Scientist: This site mixes greasy side chains, charges and polar backbone, so a binder must bury the grease without stranding the polar groups. Our target is a DUF4817 domain-containing protein from Rotaria sordida, possibly just one domain: MSKSFRLSLREKTEIVKWYVIHQNAAEVARQFQNRFDRTPPTSKNILSLIRKYYFIHRETSINILSELINYAIVTTHYTLDTEDQLQSRRKLSKGTRIQIQFVCENHPSIIILIETLYLPDESSPIFEKIKKLCRTIFSNKHRIFAWGDVEQQLSKFYQYNLFNEDDI

The starting minibinder is: MSFDDELDAAFARYEDLFDAEFRERARRRVKEIFRAEGVPASSVSEEFPRLLPLLIEARDRGDDAIDQLSVRRPK

The two are predicted to dock like this:
């Protein structure tokens, strides 16, 4: 039986963001304690978590995308969260990141972060794979959980041509 | 066991994760979700762990997050 500390999706995402910034598990632990006022995961747990996150952008390998598509074919439950560009006095709203957790009972969950500001050219093979990954995840055979309406959250991302309203 | 008994057992299994106030709200929301999806009593123990990461996230978000949890169902 595991005695692991259970982390929320929000907590995991912050750990990953801090690791990208600091490249230092001990610093990530300090940031975690400051932000959440809770005992942070160990450095080993932080590094293990980082290995389960996949950043999806123009430099992501096709082999990784194909592997993720295979996971999406067999995964039926997902969670969804999205991030926008900071709404400033300029009144622009632009989706910047889609966070999708593959919910797996029998093994650690996989989390992908689709970095919509850094997508490859629409004519590229990488773009076609990212598009296929999205379509597979959003298959009408899958359950997608979100905070608020799924279509509303994804509507800010139609401009990137990865999926459209009919796909959702 | 009845649907309500199964749901109570599921929450009891993880009682260390949730205070009483949150557990009450979460139970109500999970019941709504499972009833909308047609989850029978015999399947509650199998289905509940799939929601557990979401319940933990809702707890940590605070306020009305648990009431905002939604699902796009399969056909």
């Amino acid at each position: 039986m595991s005695k692991s500390f259970r982390l929320s999706l929000r907590e995991k995402t912050e750990i990953v963001k801090w690791y990208v910034i600091h490249q230092n598990a001990a610093e990530v632990a300090r940031q975690f304690q400051n932000r959440f006022d809770r005992t942070p995961p160990t450095s080993k747990n932080i590094l293990s978590l980082i290995r389960k996150y996949y950043f999806i952008h123009r430099e992501t390998s096709i082999n990784i995308l194909s592997e993720l598509i295979n996971y999406a074919i067999v995964t039926t439950h997902y969670t969804l969260d999205t991030e926008d560009q900071l709404q400033s006095r300029r009144k622009l709203s632009k989706g910047t990141r889609i966070q999708i957790q593959f919910v797996c009972e029998n093994h650690p969950s996989i989390i992908i972060l689709i970095e919509t500001l850094y997508l490859p050219d629409e004519s590229s093979p990488i773009f076609e794979k990212i598009k296929k990954l999205c379509r597979t995840i959003f298959s009408n055979k899958h359950r997608i959980f979100a905070w608020g309406d799924v279509e509303q959250q994804l509507s800010k991302f139609y401009q990137y041509n990865l999926f459209n309203e009919d796909d959702i | 066991m009845s649907f309500d008994d199964e749901l109570d057992a599921a929450f009891a299994r993880y009682e260390d994760l949730f205070d009483a106030e949150f557990r009450e709200r979460a139970r109500r929301r999970v019941k709504e979700i499972f009833r909308a999806e047609g989850v029978p009593a015999s399947s509650v123990s199998e289905e509940f762990p799939r929601l557990l990461p979401l319940l933990i996230e809702a707890r940590d978000r605070g306020d009305d997050a648990i009431d905002q949890l939604s699902v796009r169902r399969p056909k």

Colleague: The structures and outcomes all come from a prediction model's assessment of the interface, and nothing is measured in a lab.

Scientist: Round one changes the binder's R to Q at position 61, Q to N at 68 and S to A at 70. What do they touch beforehand?

Colleague: That is unknown, because the starting design has no reliable placement on the target. The variant comes out behind in the prediction and is also unplaced, so contacts offer no explanation.

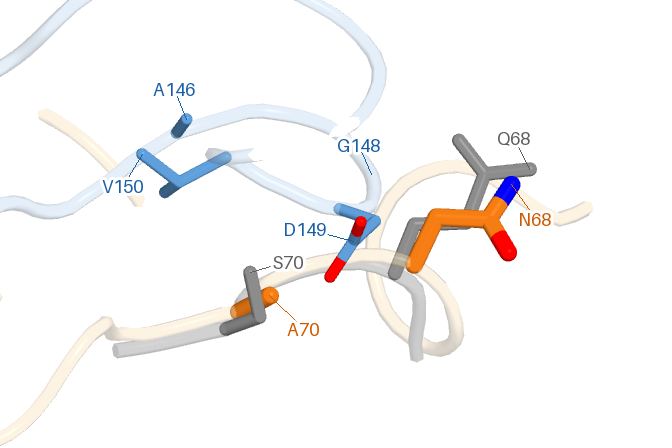
The swaps at 68 and 70 near target A146 and G148, with old side chains gray, new ones orange and target residues blue. The close-ups each come from a single predicted structure, whose polar contacts are dashed; the description keeps to bonds found in a majority of the models.

Scientist: What about E to T at position 37, in helix two, and L to Y at 69, in the strand?

Colleague: The pair falls behind the start, again without a trustworthy pose.

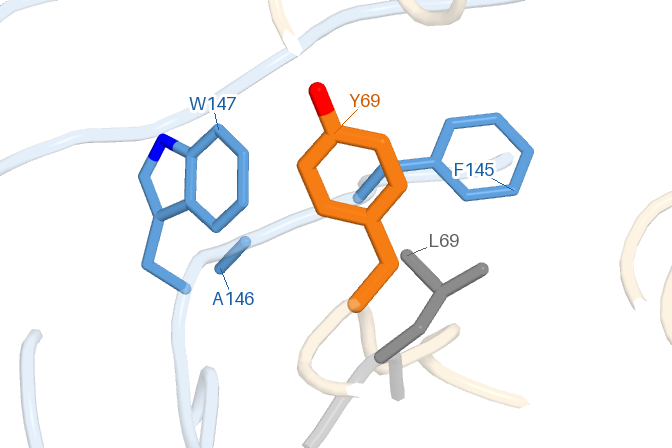
L to Y at position 69, with target F145, A146 and W147.

Scientist: And P to G at position 53, in helix three, with S to D at 70?

Colleague: The prediction puts that behind, with no dependable contacts to interpret.

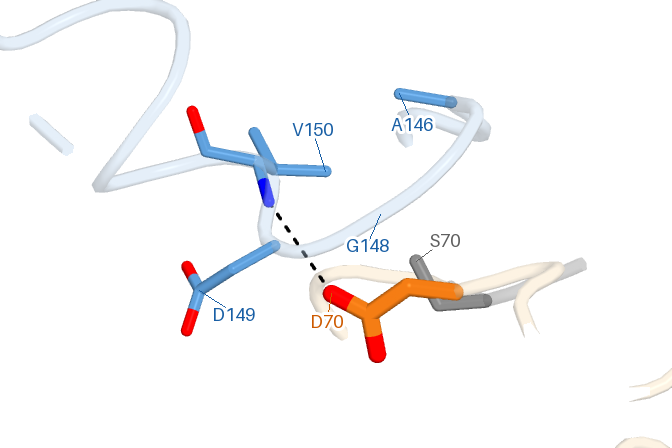
S to D at position 70, with target A146, G148 and D149.

Scientist: Next comes L to I at position 54, with L to N at 69.

Colleague: It trails the start, and its placement stays uncertain.

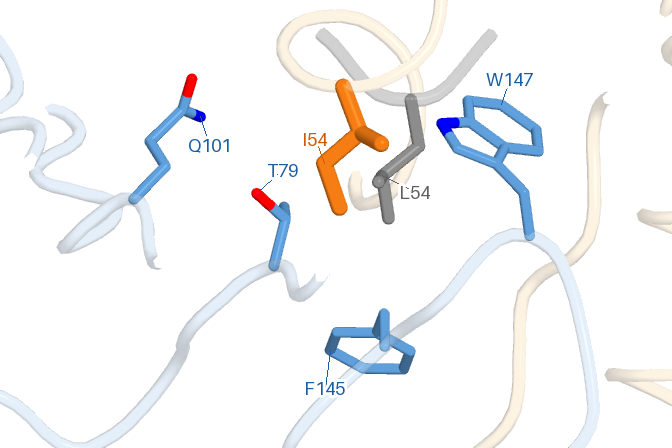
L to I at position 54, with target T79, F145 and W147.

Scientist: How about D to N at position 60 and S to I at 70?

Colleague: That comes out behind, still unplaced. The start remains the best design so far.

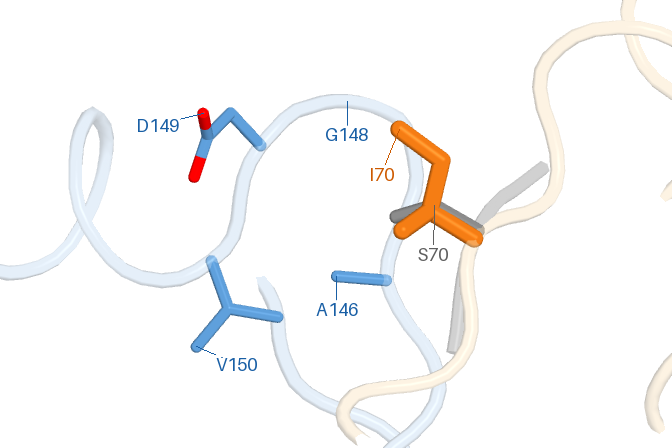
S to I at position 70, with target A146, G148 and V150.

Scientist: Now take E to D at position 47, in helix three, and V to T at 71, in the strand.

Colleague: Neither old residue has a known partner. This comes out ahead and is carried forward. D47 forms a salt bridge with target R143, while T71 hydrogen-bonds to target I144's backbone and rests against F145. Either swap could help settle the pose.

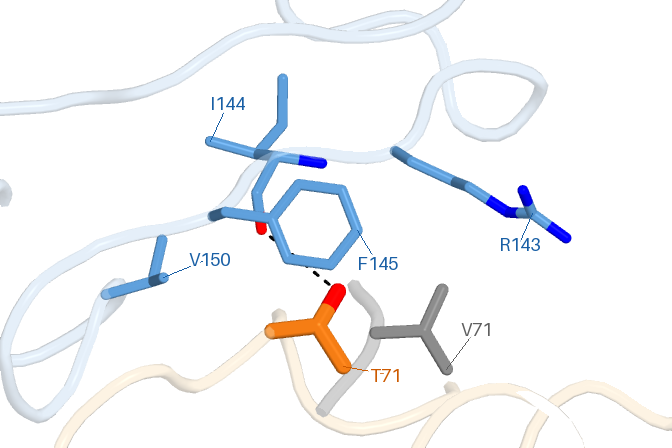
V to T at position 71, with target R143, I144 and F145.

Scientist: From there, what about I to T at position 33, Q to L at 68 and L to N at 69?

Colleague: Binder I33 lies against target F145, Q68 against W147, and L69 against both. Q68 also pairs backbones with target G148. The variant lands far behind and loses its reliable pose. Polar residues at 33 and 69 probably cover those aromatic rings poorly.

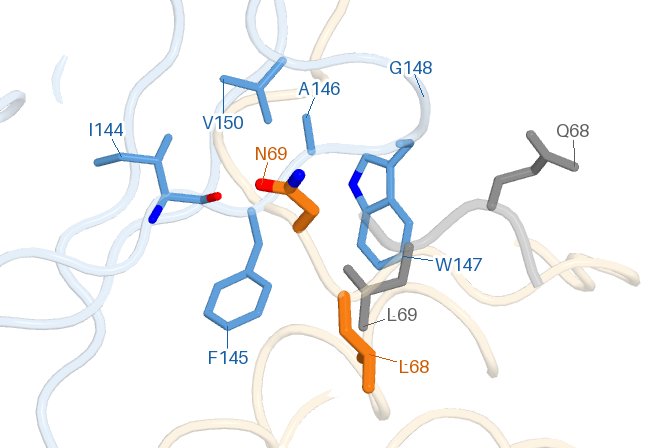
The swaps at 68 and 69, overlaid on the earlier pose near target F145, W147 and G148.

Scientist: And Y to F at position 14, with A to P at 58?

Colleague: Y14, in helix one, has no consistent target partner, while A58 nestles against target W147. This falls far behind, with no dependable placement. Proline lacks a backbone NH and may distort helix three, though it isn't tested alone.

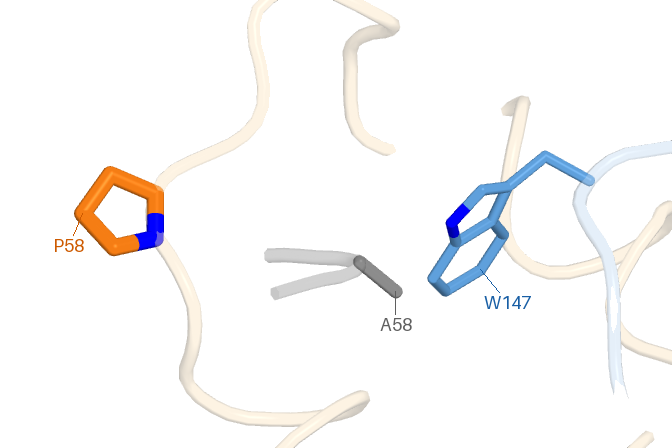
A to P at position 58, overlaid on the earlier pose beside target W147.

Scientist: The next round has E to S at position 46, A to R at 65 and S to A at 70.

Colleague: E46 grazes target E105, and A65 grazes W147. S70 pairs backbones with target A146 and also hydrogen-bonds to the A146 and G148 backbone. The prediction is about level, so nothing is kept. S46 has no steady partner, and R65 leans on W147 as binder R61 leaves it. A70 retains only the backbone pairing, so gains and losses may cancel.

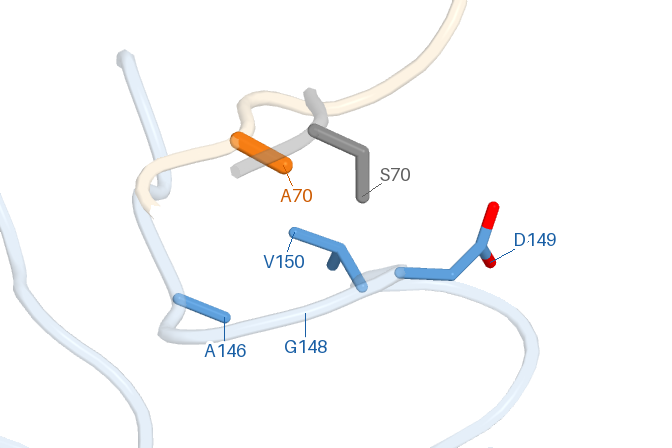
S to A at position 70, with target A146 and G148.

Scientist: What about E to S at position 46, P to R at 49 and R to G at 50?

Colleague: In helix three, E46 brushes target E105, P49 has no regular partner, and R50 contacts target H77 and salt-bridges E105. The trio comes out ahead and becomes the best design so far. The pose shifts, with R49 against E105, S46 brushing H77, and G50 just reaching target H77, T79, V103 and F145. Binder D47 gains a hydrogen bond to H77. Losing bulk at 50 may let the helix settle closer.

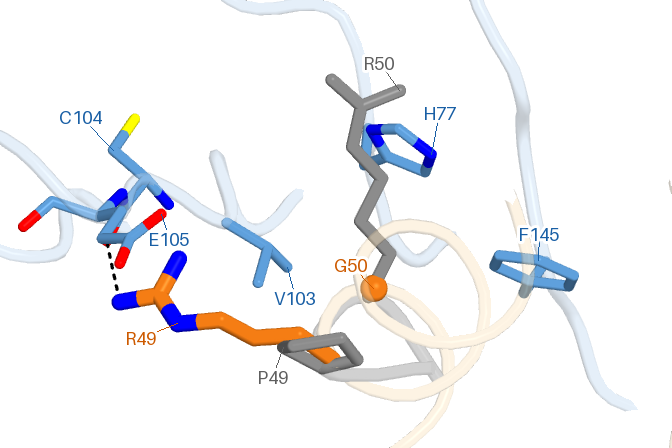
The swaps at 49 and 50 near target H77, V103 and E105, with the old binder overlaid on the new pose.

Scientist: Then L to F at position 51, and K to Y at 75?

Colleague: L51 sits against target F145. K75, at the tail's tip, touches target I168 and hydrogen-bonds to its backbone and D166's. The prediction drops far behind. F51 still meets F145, but Y75 moves to target N140. Crowding at 51 or a lost tail anchor could be responsible.

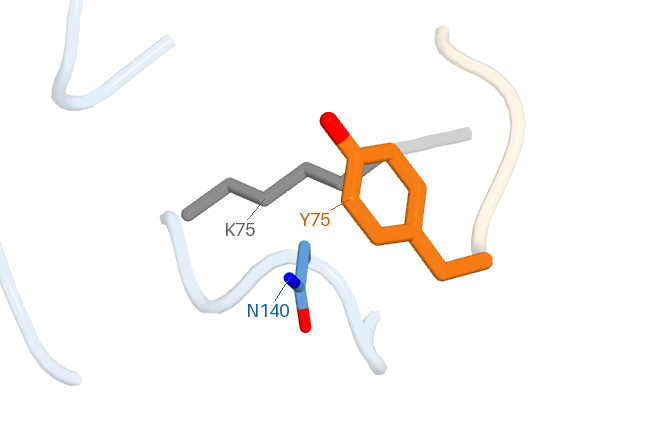
K to Y at position 75 near target N140, with the old binder overlaid on the new pose.

Scientist: How about T to V at position 71 and R to V at 73?

Colleague: T71 touches target F145 and bonds to I144's backbone, while R73 salt-bridges target D149 and E151. This pair moves ahead and is kept. In a shifted pose, both valines rest against target R143, V71 retains F145, and binder R72 picks up the E151 bridge. T71's hydroxyl therefore seems dispensable, and the valines may suit the greasy stem of R143.

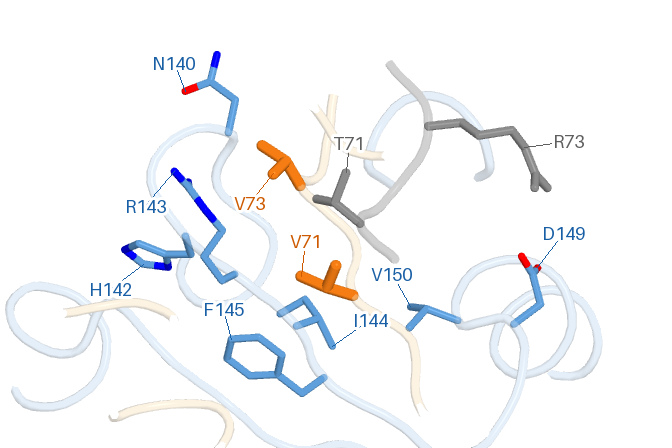
Valines at 71 and 73, with target R143, I144 and F145.

Scientist: And L to I at position 17, with F to H at 34?

Colleague: L17 has no stable target contact, and F34 skims target F145. The result is far behind. The pose moves, I17 meets target R6, H34 finds no steady partner, and binder R72 loses target E151 and I168. Both swaps might disturb the binder's own helix packing.

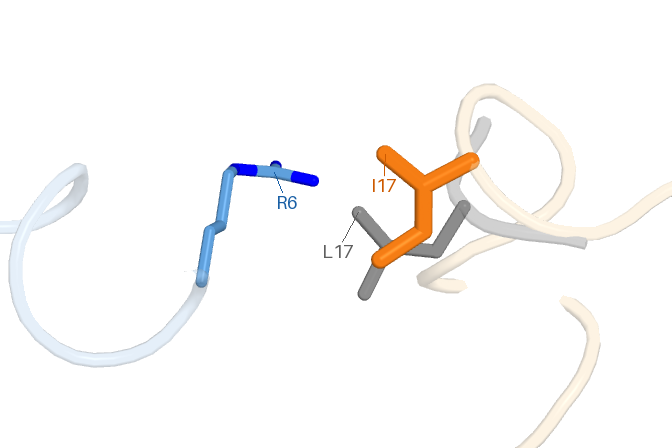
L to I at position 17 near target R6, with the old binder overlaid on the new pose.

Scientist: Consider V to K at position 39, L to Y at 51 and D to H at 60.

Colleague: V39, in a loop, brushes target R143, L51 contacts F145, and D60 lacks a regular partner. Together the swaps come out far behind. K39 puts positive charge beside R143, Y51 stays on F145, and H60 remains unengaged. The pose shifts and binder R72 loses target E151, plausibly through repulsion at 39 or bulk at 51.

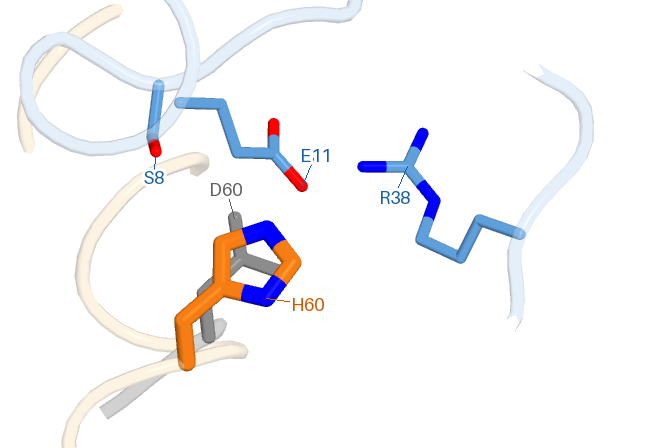
D to H at position 60 near target S8, E11 and R38, with the old binder overlaid on the new pose.

Scientist: What of R to Q at position 49, L to F at 51 and L to I at 52?

Colleague: R49 now salt-bridges target E105, L51 touches F145, and L52 has no consistent partner. The model places this far behind. In the altered pose, Q49 meets target H77 instead, F51 keeps F145, and I52 stays unengaged. The lost charge pair may matter, as may the ring at 51.

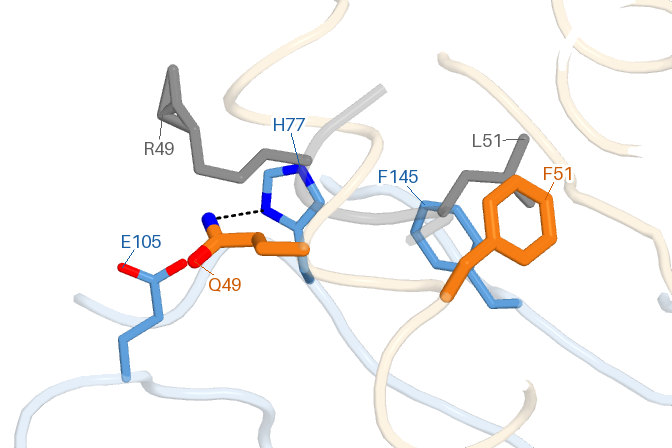
The swaps at 49 and 51, with target H77, E105 and F145.

Scientist: And L to A at position 51, with K to R at 75?

Colleague: L51 rests on target F145, and K75 against D166 and I168. This comes out ahead and is kept. A51 still touches F145, binder F34 regains that ring, and R75 salt-bridges D166. A smaller residue at 51 may make room, which fits the aromatic variants trailing, but no round isolates it.

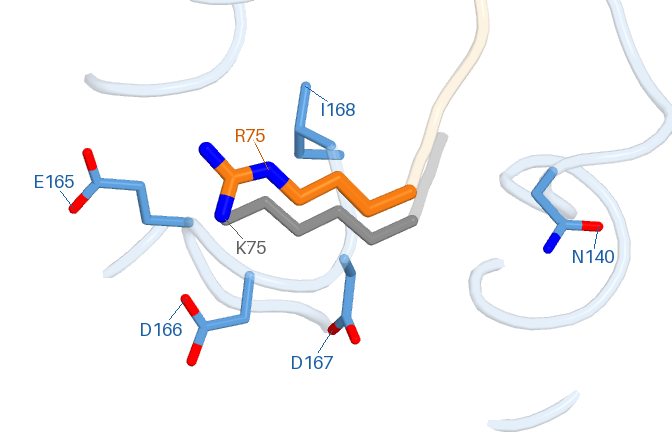
K to R at position 75, with target D166 and I168.

Scientist: Which design is best overall?

Colleague: That one, which is far ahead of the start and has a confidently predicted interface: MSFDDELDAAFARYEDLFDAEFRERARRRVKEIFRAEGVPASSVSSDFRGALPLLIEARDRGDDAIDQLSVRVPR

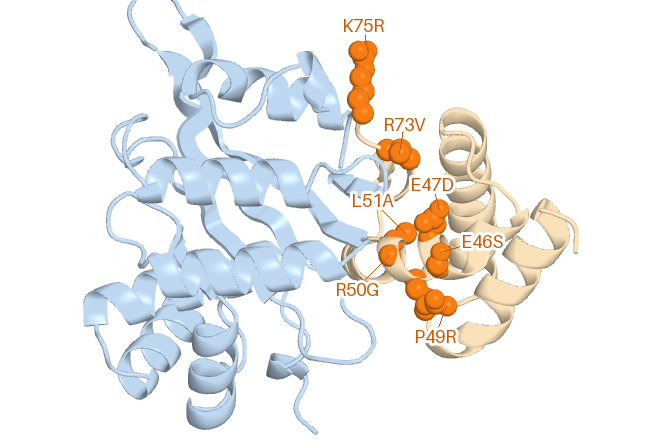
The final complex, with the target pale blue, the binder pale orange and changed side chains as orange spheres.

Scientist: So what does this target want?

Colleague: The predictions favor nonpolar cover for target F145 and W147, supplied by binder F34, A51, L54, A58, L69 and V71. Binder Q68, S70 and R72 pair backbones with target G148, A146 and I144, while V73 and P74 add nonpolar contact along the tail. Around these, they favor complementary charges, with binder D47 facing target R143, R49 facing E105, R72 facing E151, and R75 facing D166.

They lean toward small residues at 50 and 51, and away from aromatics at 51, proline at 58, polar replacements at 33 and 69, and positive charge at 39. Since every round combines swaps, each single-position preference remains an inference.